# Minibinder substitutions against a PRD domain-containing protein from Enterococcus avium

Target sequence: MEKHFQLVFPDSEEALIAMHFVNAQLDSPFMNDALVVTDISNQILDIVSKESGVLLDAEELTYSINRFLSHLKFFILKYLHNEKANQSEDSTMFRYLEKHFPETKRIVDIIDNYLKTNQAWEITNEDKMYLTIHINKLIGE

Starting minibinder: SMTVVERVAEILKEMQQRVVDLGLAGLIEEAKEVTEERIEEVEEVMEEAGPTEEERAEMERMIKSALRNVSRFLAMLQ

Backbone model:
């Protein structure tokens, strides 16, 4: 067995992000999406601020808050446009991340419940990993 | 004694944990290098062990899943 696996990394993270933005804009009313994205983003930011004890005010955008909100918009637009989530994922990286950041895990679980209750969204372990990464950057975990 | 499938699973698990640590520290190129090195190690382990057709198929699925996980994680960091 001398088979080599093809190792393919994204050539550019910008290209992956741009493709997601293009998909998120298809067939969507621009103004309605903007209002919904803002509302959900602010609610998530409020959850993070309240549960972490870190003052995070959407009206006083720092570079870190602005980056976090940009990541949330990307995530929320994916769900508004009903983009399919993967099933039966290997959770190795997510579980490792969870163990290292138990406070962030607690916050993400609250966000998960908010999205399930208020939007009927079932977020995936990949989505939770995405949130964990960016919440950790925001609150300094 | 570990089976070849268990040995490969352990290598891939440790690889993914290492990628998380490096990626969170901002060391993206290092995370890519670790991934390449660990995949080479997995290929060597599989070649040495001479797995059955079923074992090979399972390990190939594990490798593809781990690589997809690494790729998606690194993309999320941007």
């Amino acid at each position: 067995m001398e088979k080599h696996f093809q190792l393919v990394f994204p050539d550019s993270e910008e290209a992956l992000i741009a493709m997601h933005f293009v998909n998120a804009q298809l067939d969507s009313p621009f103004m309605n999406d903007a209002l919904v994205v803002t509302d959900i983003s602010n609610q998530i930011l409020d959850i993070v601020s309240k549960e972490s004890g870190v003052l995070l005010d959407a009206e006083e955008l720092t570079y870190s808050i602005n980056r976090f909100l940009s990541h949330l918009k990307f995530f929320i637009l994916k769900y508004l446009h009903n983009e399919k989530a993967n099933q039966s994922e290997d959770s190795t990286m997510f579980r490792y991340l969870e163990k290292h950041f138990p406070e962030t895990k607690r916050i993400v679980d609250i966000i998960d419940n908010y999205l399930k209750t208020n939007q009927a969204w079932e977020i995936t372990n990949e989505d939770k990993m995405y949130l964990t990464i960016h919440i950790n950057k925001l609150i300094g975990e | 004694s570990m089976t070849v499938v268990e040995r490969v699973a352990e290598i891939l698990k440790e690889m993914q944990q290492r990628v998380v640590d490096l990626g969170l520290a901002g060391l993206i190129e290092e995370a890519k290098e670790v991934t390449e090195e660990r995949i080479e190690e997995v290929e060597e382990v599989m070649e040495e062990a001479g797995p059955t057709e079923e074992e090979r198929a399972e390990m190939e699925r594990m490798i593809k899943s781990a690589l997809r996980n690494v790729s998606r994680f690194l993309a999320m960091l941007q």

All structures and effects on binding described here are computed predictions, not experimental measurements.

## 1. Candidate V70R

What does V70R do in the binder's third helix?

Prediction: The substitution is predicted to be neutral, and the starting sequence remains the working design. V70 only grazes target F9 and M93. With arginine, the pose shifts and just the faint M93 contact remains.

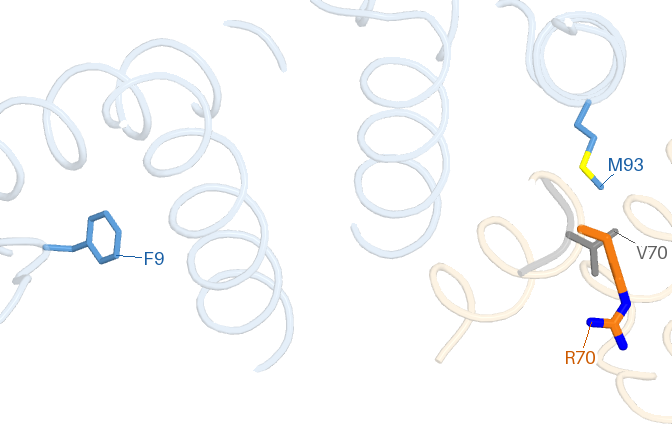
V70R near target F9 and M93, with the old side chain gray, the new one orange and target residues blue. Dashes in these pictures mark polar contacts in a single prediction; the text follows the consensus of the predictions, so the two can differ.

## 2. Candidate F73K

How does F73K, in the same helix, fare?

Prediction: The predicted effect is negative, so F73 stays. Its ring rests against target M93 and I133, whereas the lysine variant has no reliable pose. A charged side chain probably suits this hydrophobic patch poorly.

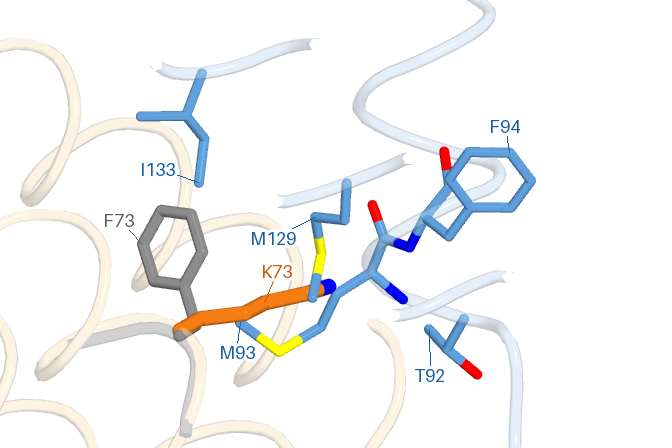
F73K overlaid on the earlier pose, with target residues including M93, M129 and I133.

## 3. Candidate K32P

What happens with K32P in the second helix?

Prediction: It is predicted to be deleterious and is dropped. Binder K32 lies against target F9, and with proline the complex cannot be modelled confidently. Proline lacks both lysine's reach and the backbone NH that helices use for hydrogen bonding, and either loss could matter.

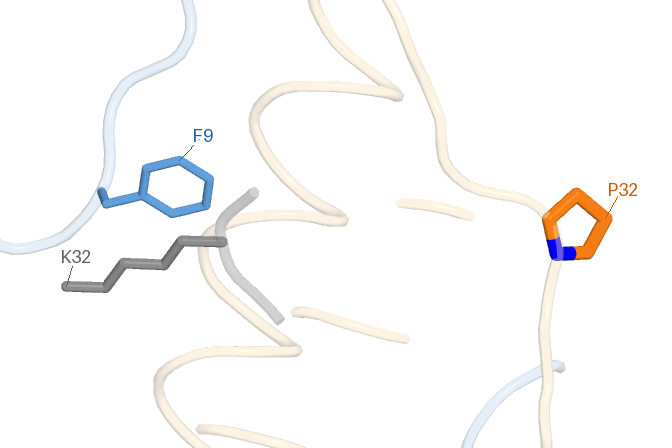
K32P overlaid on the earlier pose, beside target F9.

## 4. Candidate E43P

What follows from E43P, farther along that helix?

Prediction: The predicted effect is negative, and the working design is unchanged. Binder E43 contacts target F5, while the variant has no dependable placement. Proline may distort the helix that runs beside the target's N-terminal loop.

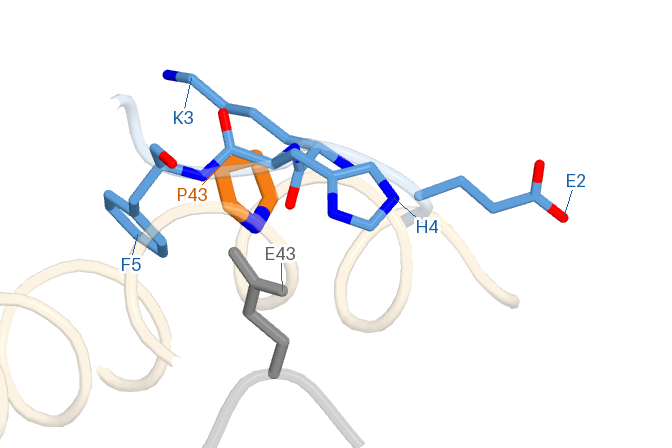
E43P overlaid on the earlier pose, with target E2, K3, H4 and F5.

## 5. Candidate N69Y

How does the third helix respond to N69Y?

Prediction: This substitution is predicted to be deleterious and is set aside. Binder N69 sits against target M93, and tyrosine leaves the pose uncertain. The ring may be too bulky for the space asparagine occupies.

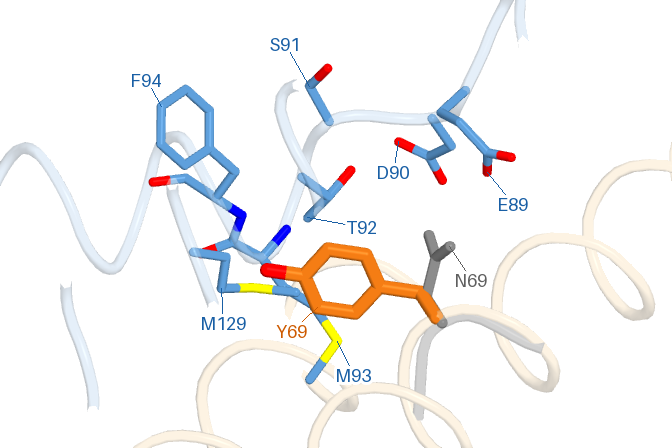
N69Y overlaid on the earlier pose, with target residues including D90, T92 and M93.

## 6. Candidate E47T

What does E47T change in the second helix?

Prediction: The predicted effect is neutral, so E47 remains. Neither side chain consistently reaches the target. Elsewhere, binder L24 gains a contact with target L97, without a clear predicted benefit.

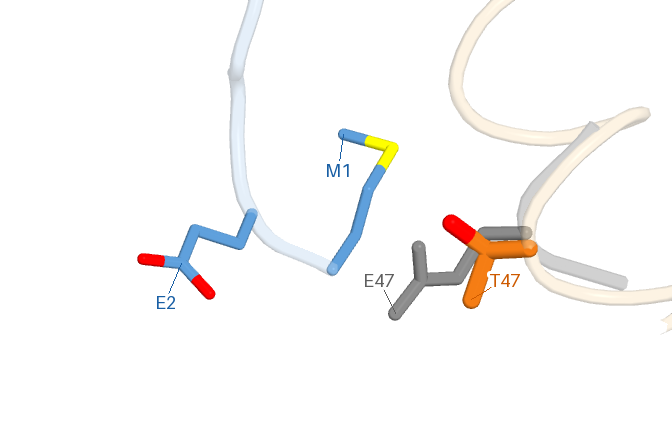
E47T with target M1 and E2.

## 7. Candidate Q17E

What is the effect of Q17E in the first helix?

Prediction: Q17E is predicted to be beneficial and enters the working design. Glutamine and glutamate both lie against target Y96. The substitution adds a negative charge with little change in shape, and the contacts do not explain the gain.

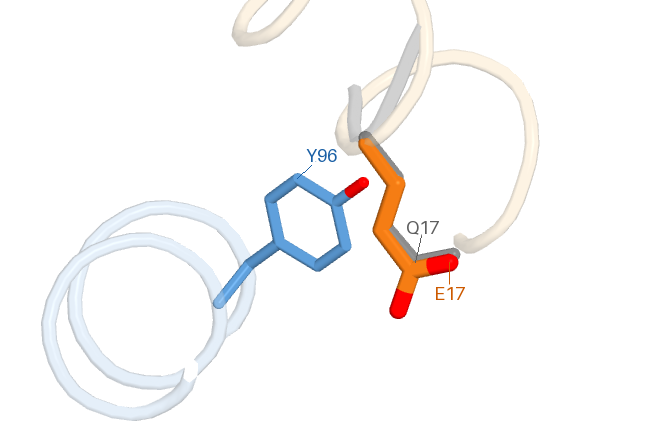
Q17E beside target Y96.

## 8. Candidate Q16Y

How does Q16Y fare one position earlier?

Prediction: The predicted effect is negative, and Q16 is retained. Glutamine fits against target T92 and M93, but the tyrosine variant cannot be placed with confidence. A broad, rigid ring may be unable to follow the path of the slender glutamine.

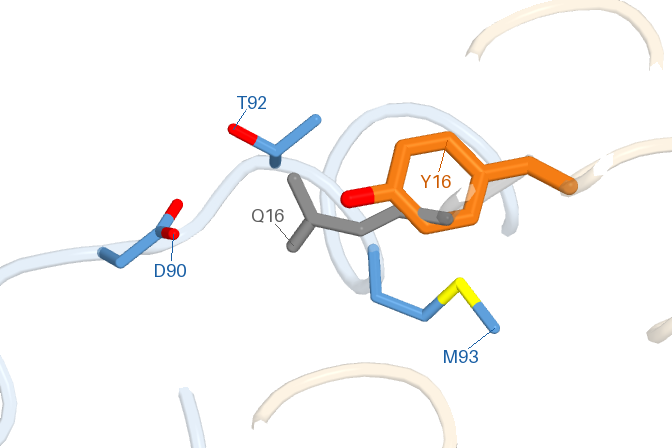
Q16Y with target D90, T92 and M93.

## 9. Candidate V20L

What does V20L do on this face of the first helix?

Prediction: It is predicted to be neutral and is not adopted. Leucine keeps valine's contacts with target M93 and Y96 and also reaches L97. However, binder F73 loses target M129 and binder L77 loses target I133, so gains and losses may cancel.

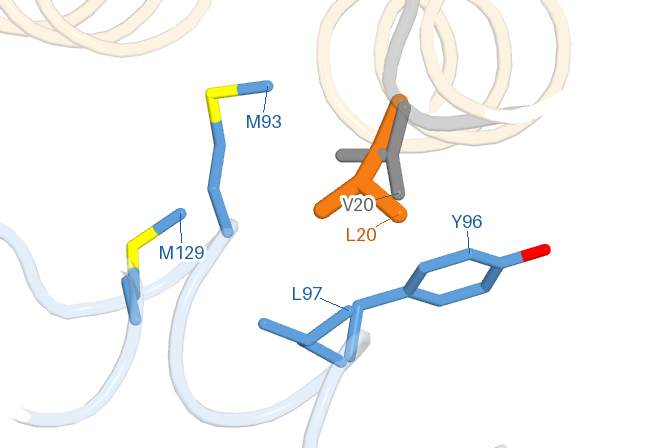
V20L with target M93, Y96, L97 and M129.

## 10. Candidate S65N

What comes of S65N in the third helix?

Prediction: The predicted effect is positive, and S65N joins Q17E in the working design. Serine skims target D90, while asparagine skims both E89 and D90. The longer polar side chain may suit this acidic loop, though such faint contacts offer little explanation.

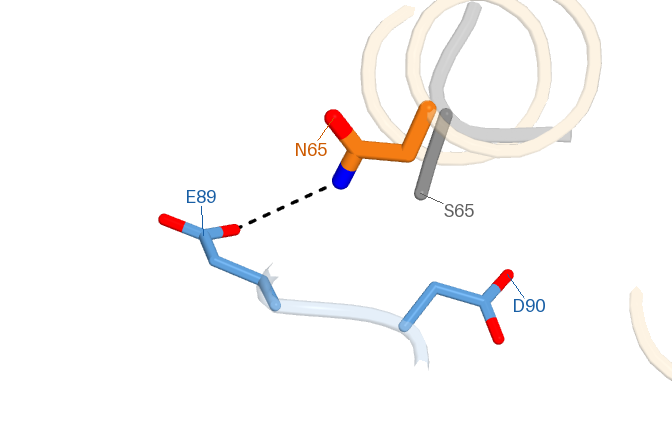
S65N near target E89 and D90.

## 11. Candidate E43Q

What happens when the second helix carries E43Q?

Prediction: The predicted effect is neutral, leaving the working design as it is. In this background, neither glutamate nor glutamine holds a persistent target contact. The charge appears dispensable, which supports a backbone explanation for the earlier proline result.

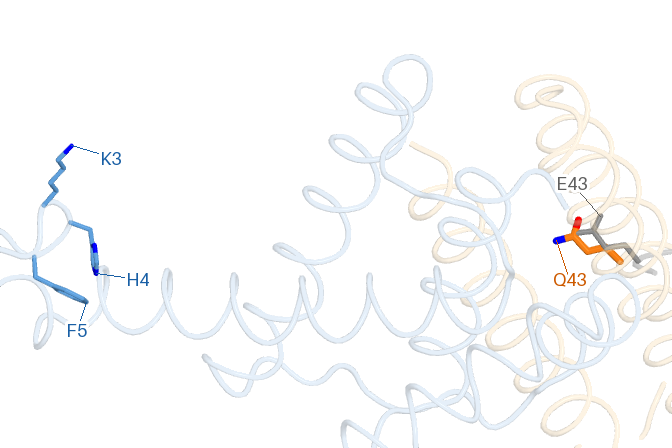
E43Q with target K3, H4 and F5.

## 12. Candidate E47A

How does E47A compare with the working design?

Prediction: It is predicted to be neutral and is not kept. Neither glutamate nor alanine makes a lasting target contact. Together with E47T, this suggests that the side chain here contributes little to the interface.

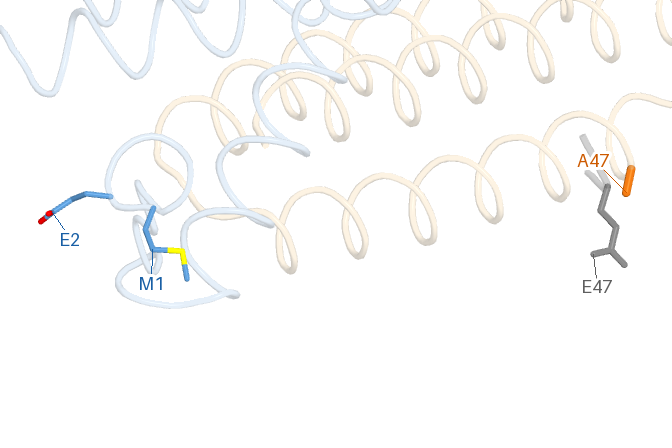
E47A with target M1 and E2.

## 13. Candidate R68Y

What does R68Y do in the third helix?

Prediction: R68Y is predicted to be strongly beneficial and is carried forward with Q17E and S65N. Arginine has no consistent partner on the target, whereas tyrosine rests against target S88 and hydrogen bonds to E126. Its rigid ring and polar tip seem well matched to these two sites.

Farther along the helix, binder R72 gains a salt bridge to target E13, and binder A75 contacts that same residue and forms a backbone-to-backbone hydrogen bond with it. Binder K13 loses target T92, and binder F73 loses target M129. The benefit may therefore reflect a better seating of the helix as well as the tyrosine's own contacts.

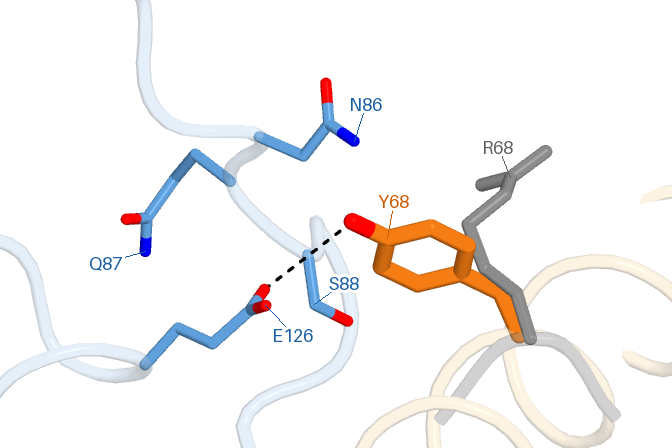
R68Y with target N86, Q87, S88 and E126.

## 14. Candidate I63T

What is the result of I63T, earlier in that helix?

Prediction: The predicted effect is neutral, and I63 stays. Isoleucine contacts target F5, which the smaller, more polar threonine does not reliably reach. Binder Y68 also loses its hydrogen bond to target E126, suggesting that this bond alone does not account for the tyrosine's benefit.

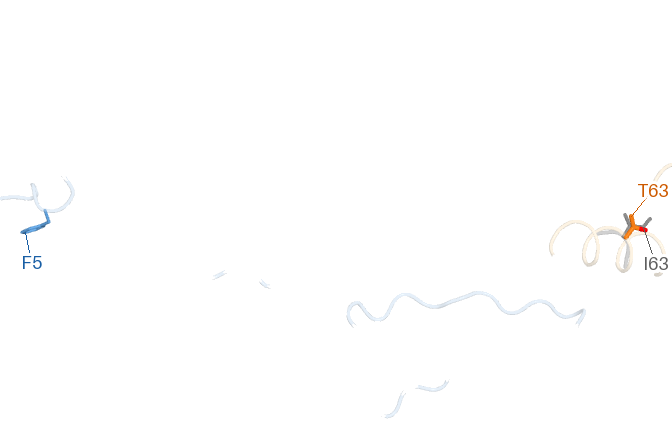
I63T beside target F5.

## 15. Candidate E60D

How does E60D, also in the third helix, fare?

Prediction: It is predicted to be neutral and is not taken up. Glutamate lies against target F5, while the shorter aspartate only brushes it. Binder E43, which touches F5 in the working design, loses that contact too. As with I63T, loosening the hold on F5 appears tolerable.

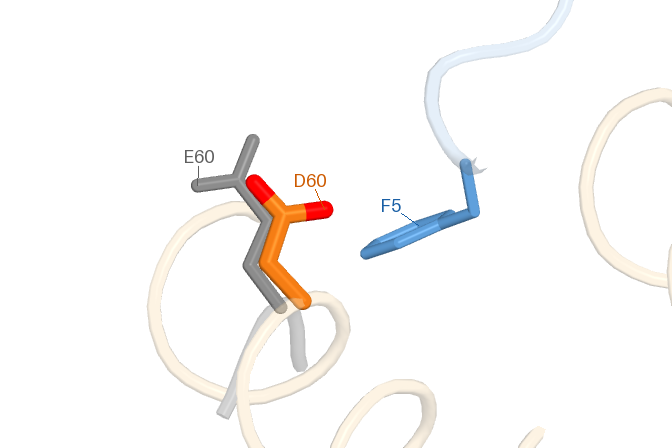
E60D beside target F5.

## 16. Candidate F73Q

What follows from F73Q in the third helix?

Prediction: The predicted effect is strongly negative, so phenylalanine is kept. Its contacts with target M93 and I133 give way to a complex with no trustworthy pose. Both charged lysine and uncharged glutamine fare poorly here, pointing to loss of the hydrophobic ring as the shared cause.

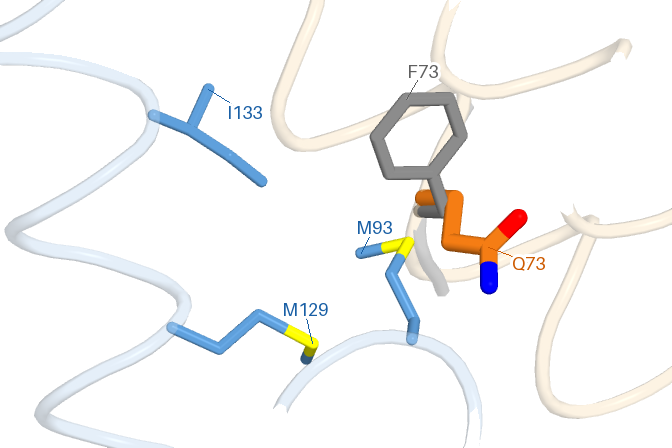
F73Q with target M93, M129 and I133.

## 17. Candidate Q16N

What does Q16N do in the first helix?

Prediction: Q16N is predicted to be strongly deleterious and is discarded. In the working design, glutamine hydrogen bonds to target D90 and contacts T92 and M93. Asparagine, one carbon shorter, keeps M93 but hydrogen bonds to T92 instead.

Binder N69 loses both its hydrogen bond to the target D90 backbone and its M93 contact, and binder Y68 moves from target S88 to H20. New contacts from binder K13 to target T92 and binder L24 to target H100 evidently do not compensate. Taken with Q16Y, this suggests that glutamine's particular length and shape help seat the binder.

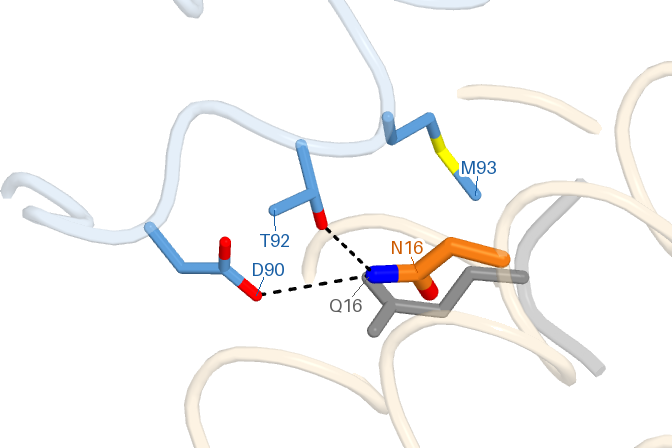
Q16N with target D90, T92 and M93.

## 18. Candidate L77Q

What happens with L77Q at the end of the third helix?

Prediction: The predicted effect is negative, and L77 remains. Leucine nestles against target I133, while polar glutamine only grazes I133 and K137. Binder R72 and A75 lose their salt bridge and packing contact, respectively, with target E13, and binder M76 loses target E126.

Binder N65, Y68 and F73 gain contacts with target S88, E126 and M129, respectively. Even so, the helix end probably needs a hydrophobic anchor.

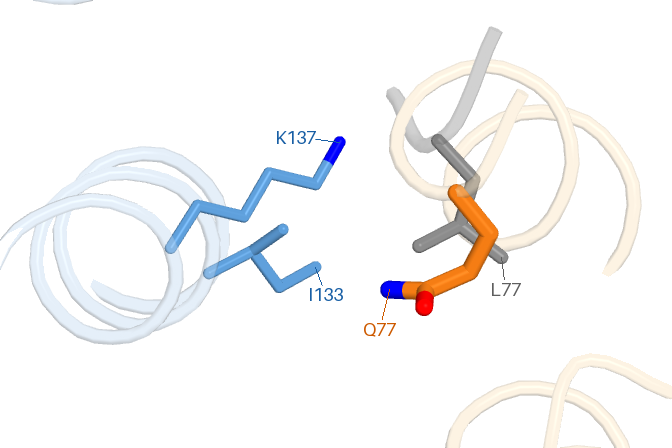
L77Q with target I133 and K137.

## 19. Candidate K64F

How does K64F fare in the third helix?

Prediction: It is predicted to be deleterious and is left out. Neither side chain engages the target consistently. Binder A75 loses its packing against target E13, while binder D21 gains a hydrogen bond to target H100 and binder F73 regains target M129. These distant changes do not clearly explain the result.

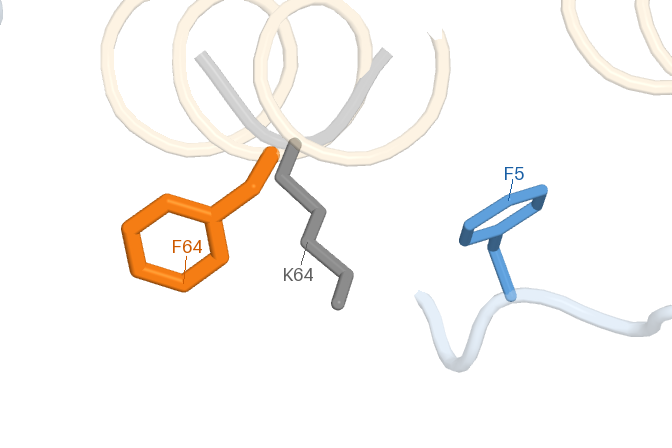
K64F with target F5.

## What does this target want from a binder?

The best design overall is Q17E+S65N+R68Y, with a confidently modelled interface and a large predicted improvement over the start.

Final sequence: SMTVVERVAEILKEMQERVVDLGLAGLIEEAKEVTEERIEEVEEVMEEAGPTEEERAEMERMIKNALYNVSRFLAMLQ

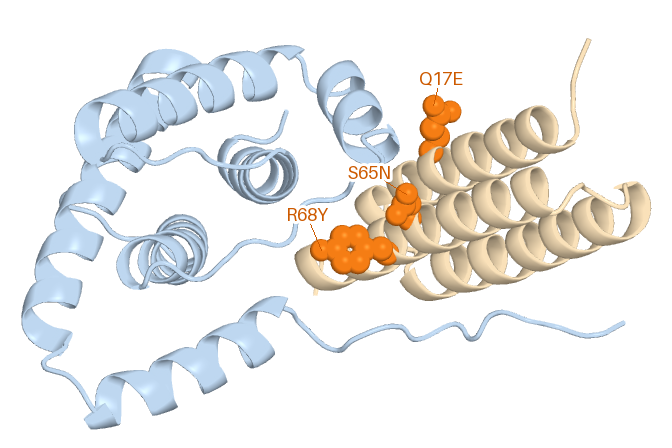
The final complex, with the target pale blue, the binder pale orange and side chains that differ from the start as orange spheres.

The predictions favor a hydrophobic center around target M93 and I133, with an aromatic ring at binder F73 and a nonpolar anchor at L77. Binder V19, V20 and V70 also meet target M93, while binder M76 lies across target M129, Y130 and I133.

Beside this center, the predictions favor precisely sized polar groups. Binder Q16 and N69 hydrogen bond to the target loop around D90. Tyrosine at binder position 68, the largest single gain, spans target S88 and E126, and binder R72 pairs with target E13 and E126. Binder E17 by target Y96 and binder N65 by the acidic loop are also preferred, for less evident reasons.

Contacts with target F5 seem more forgiving, as does binder position 47. The predictions disfavor lysine or glutamine at binder position 73, glutamine at 77, tyrosine at 16 or 69, a shortened amide at 16, phenylalanine at 64, and proline at 32 or 43 in the second helix.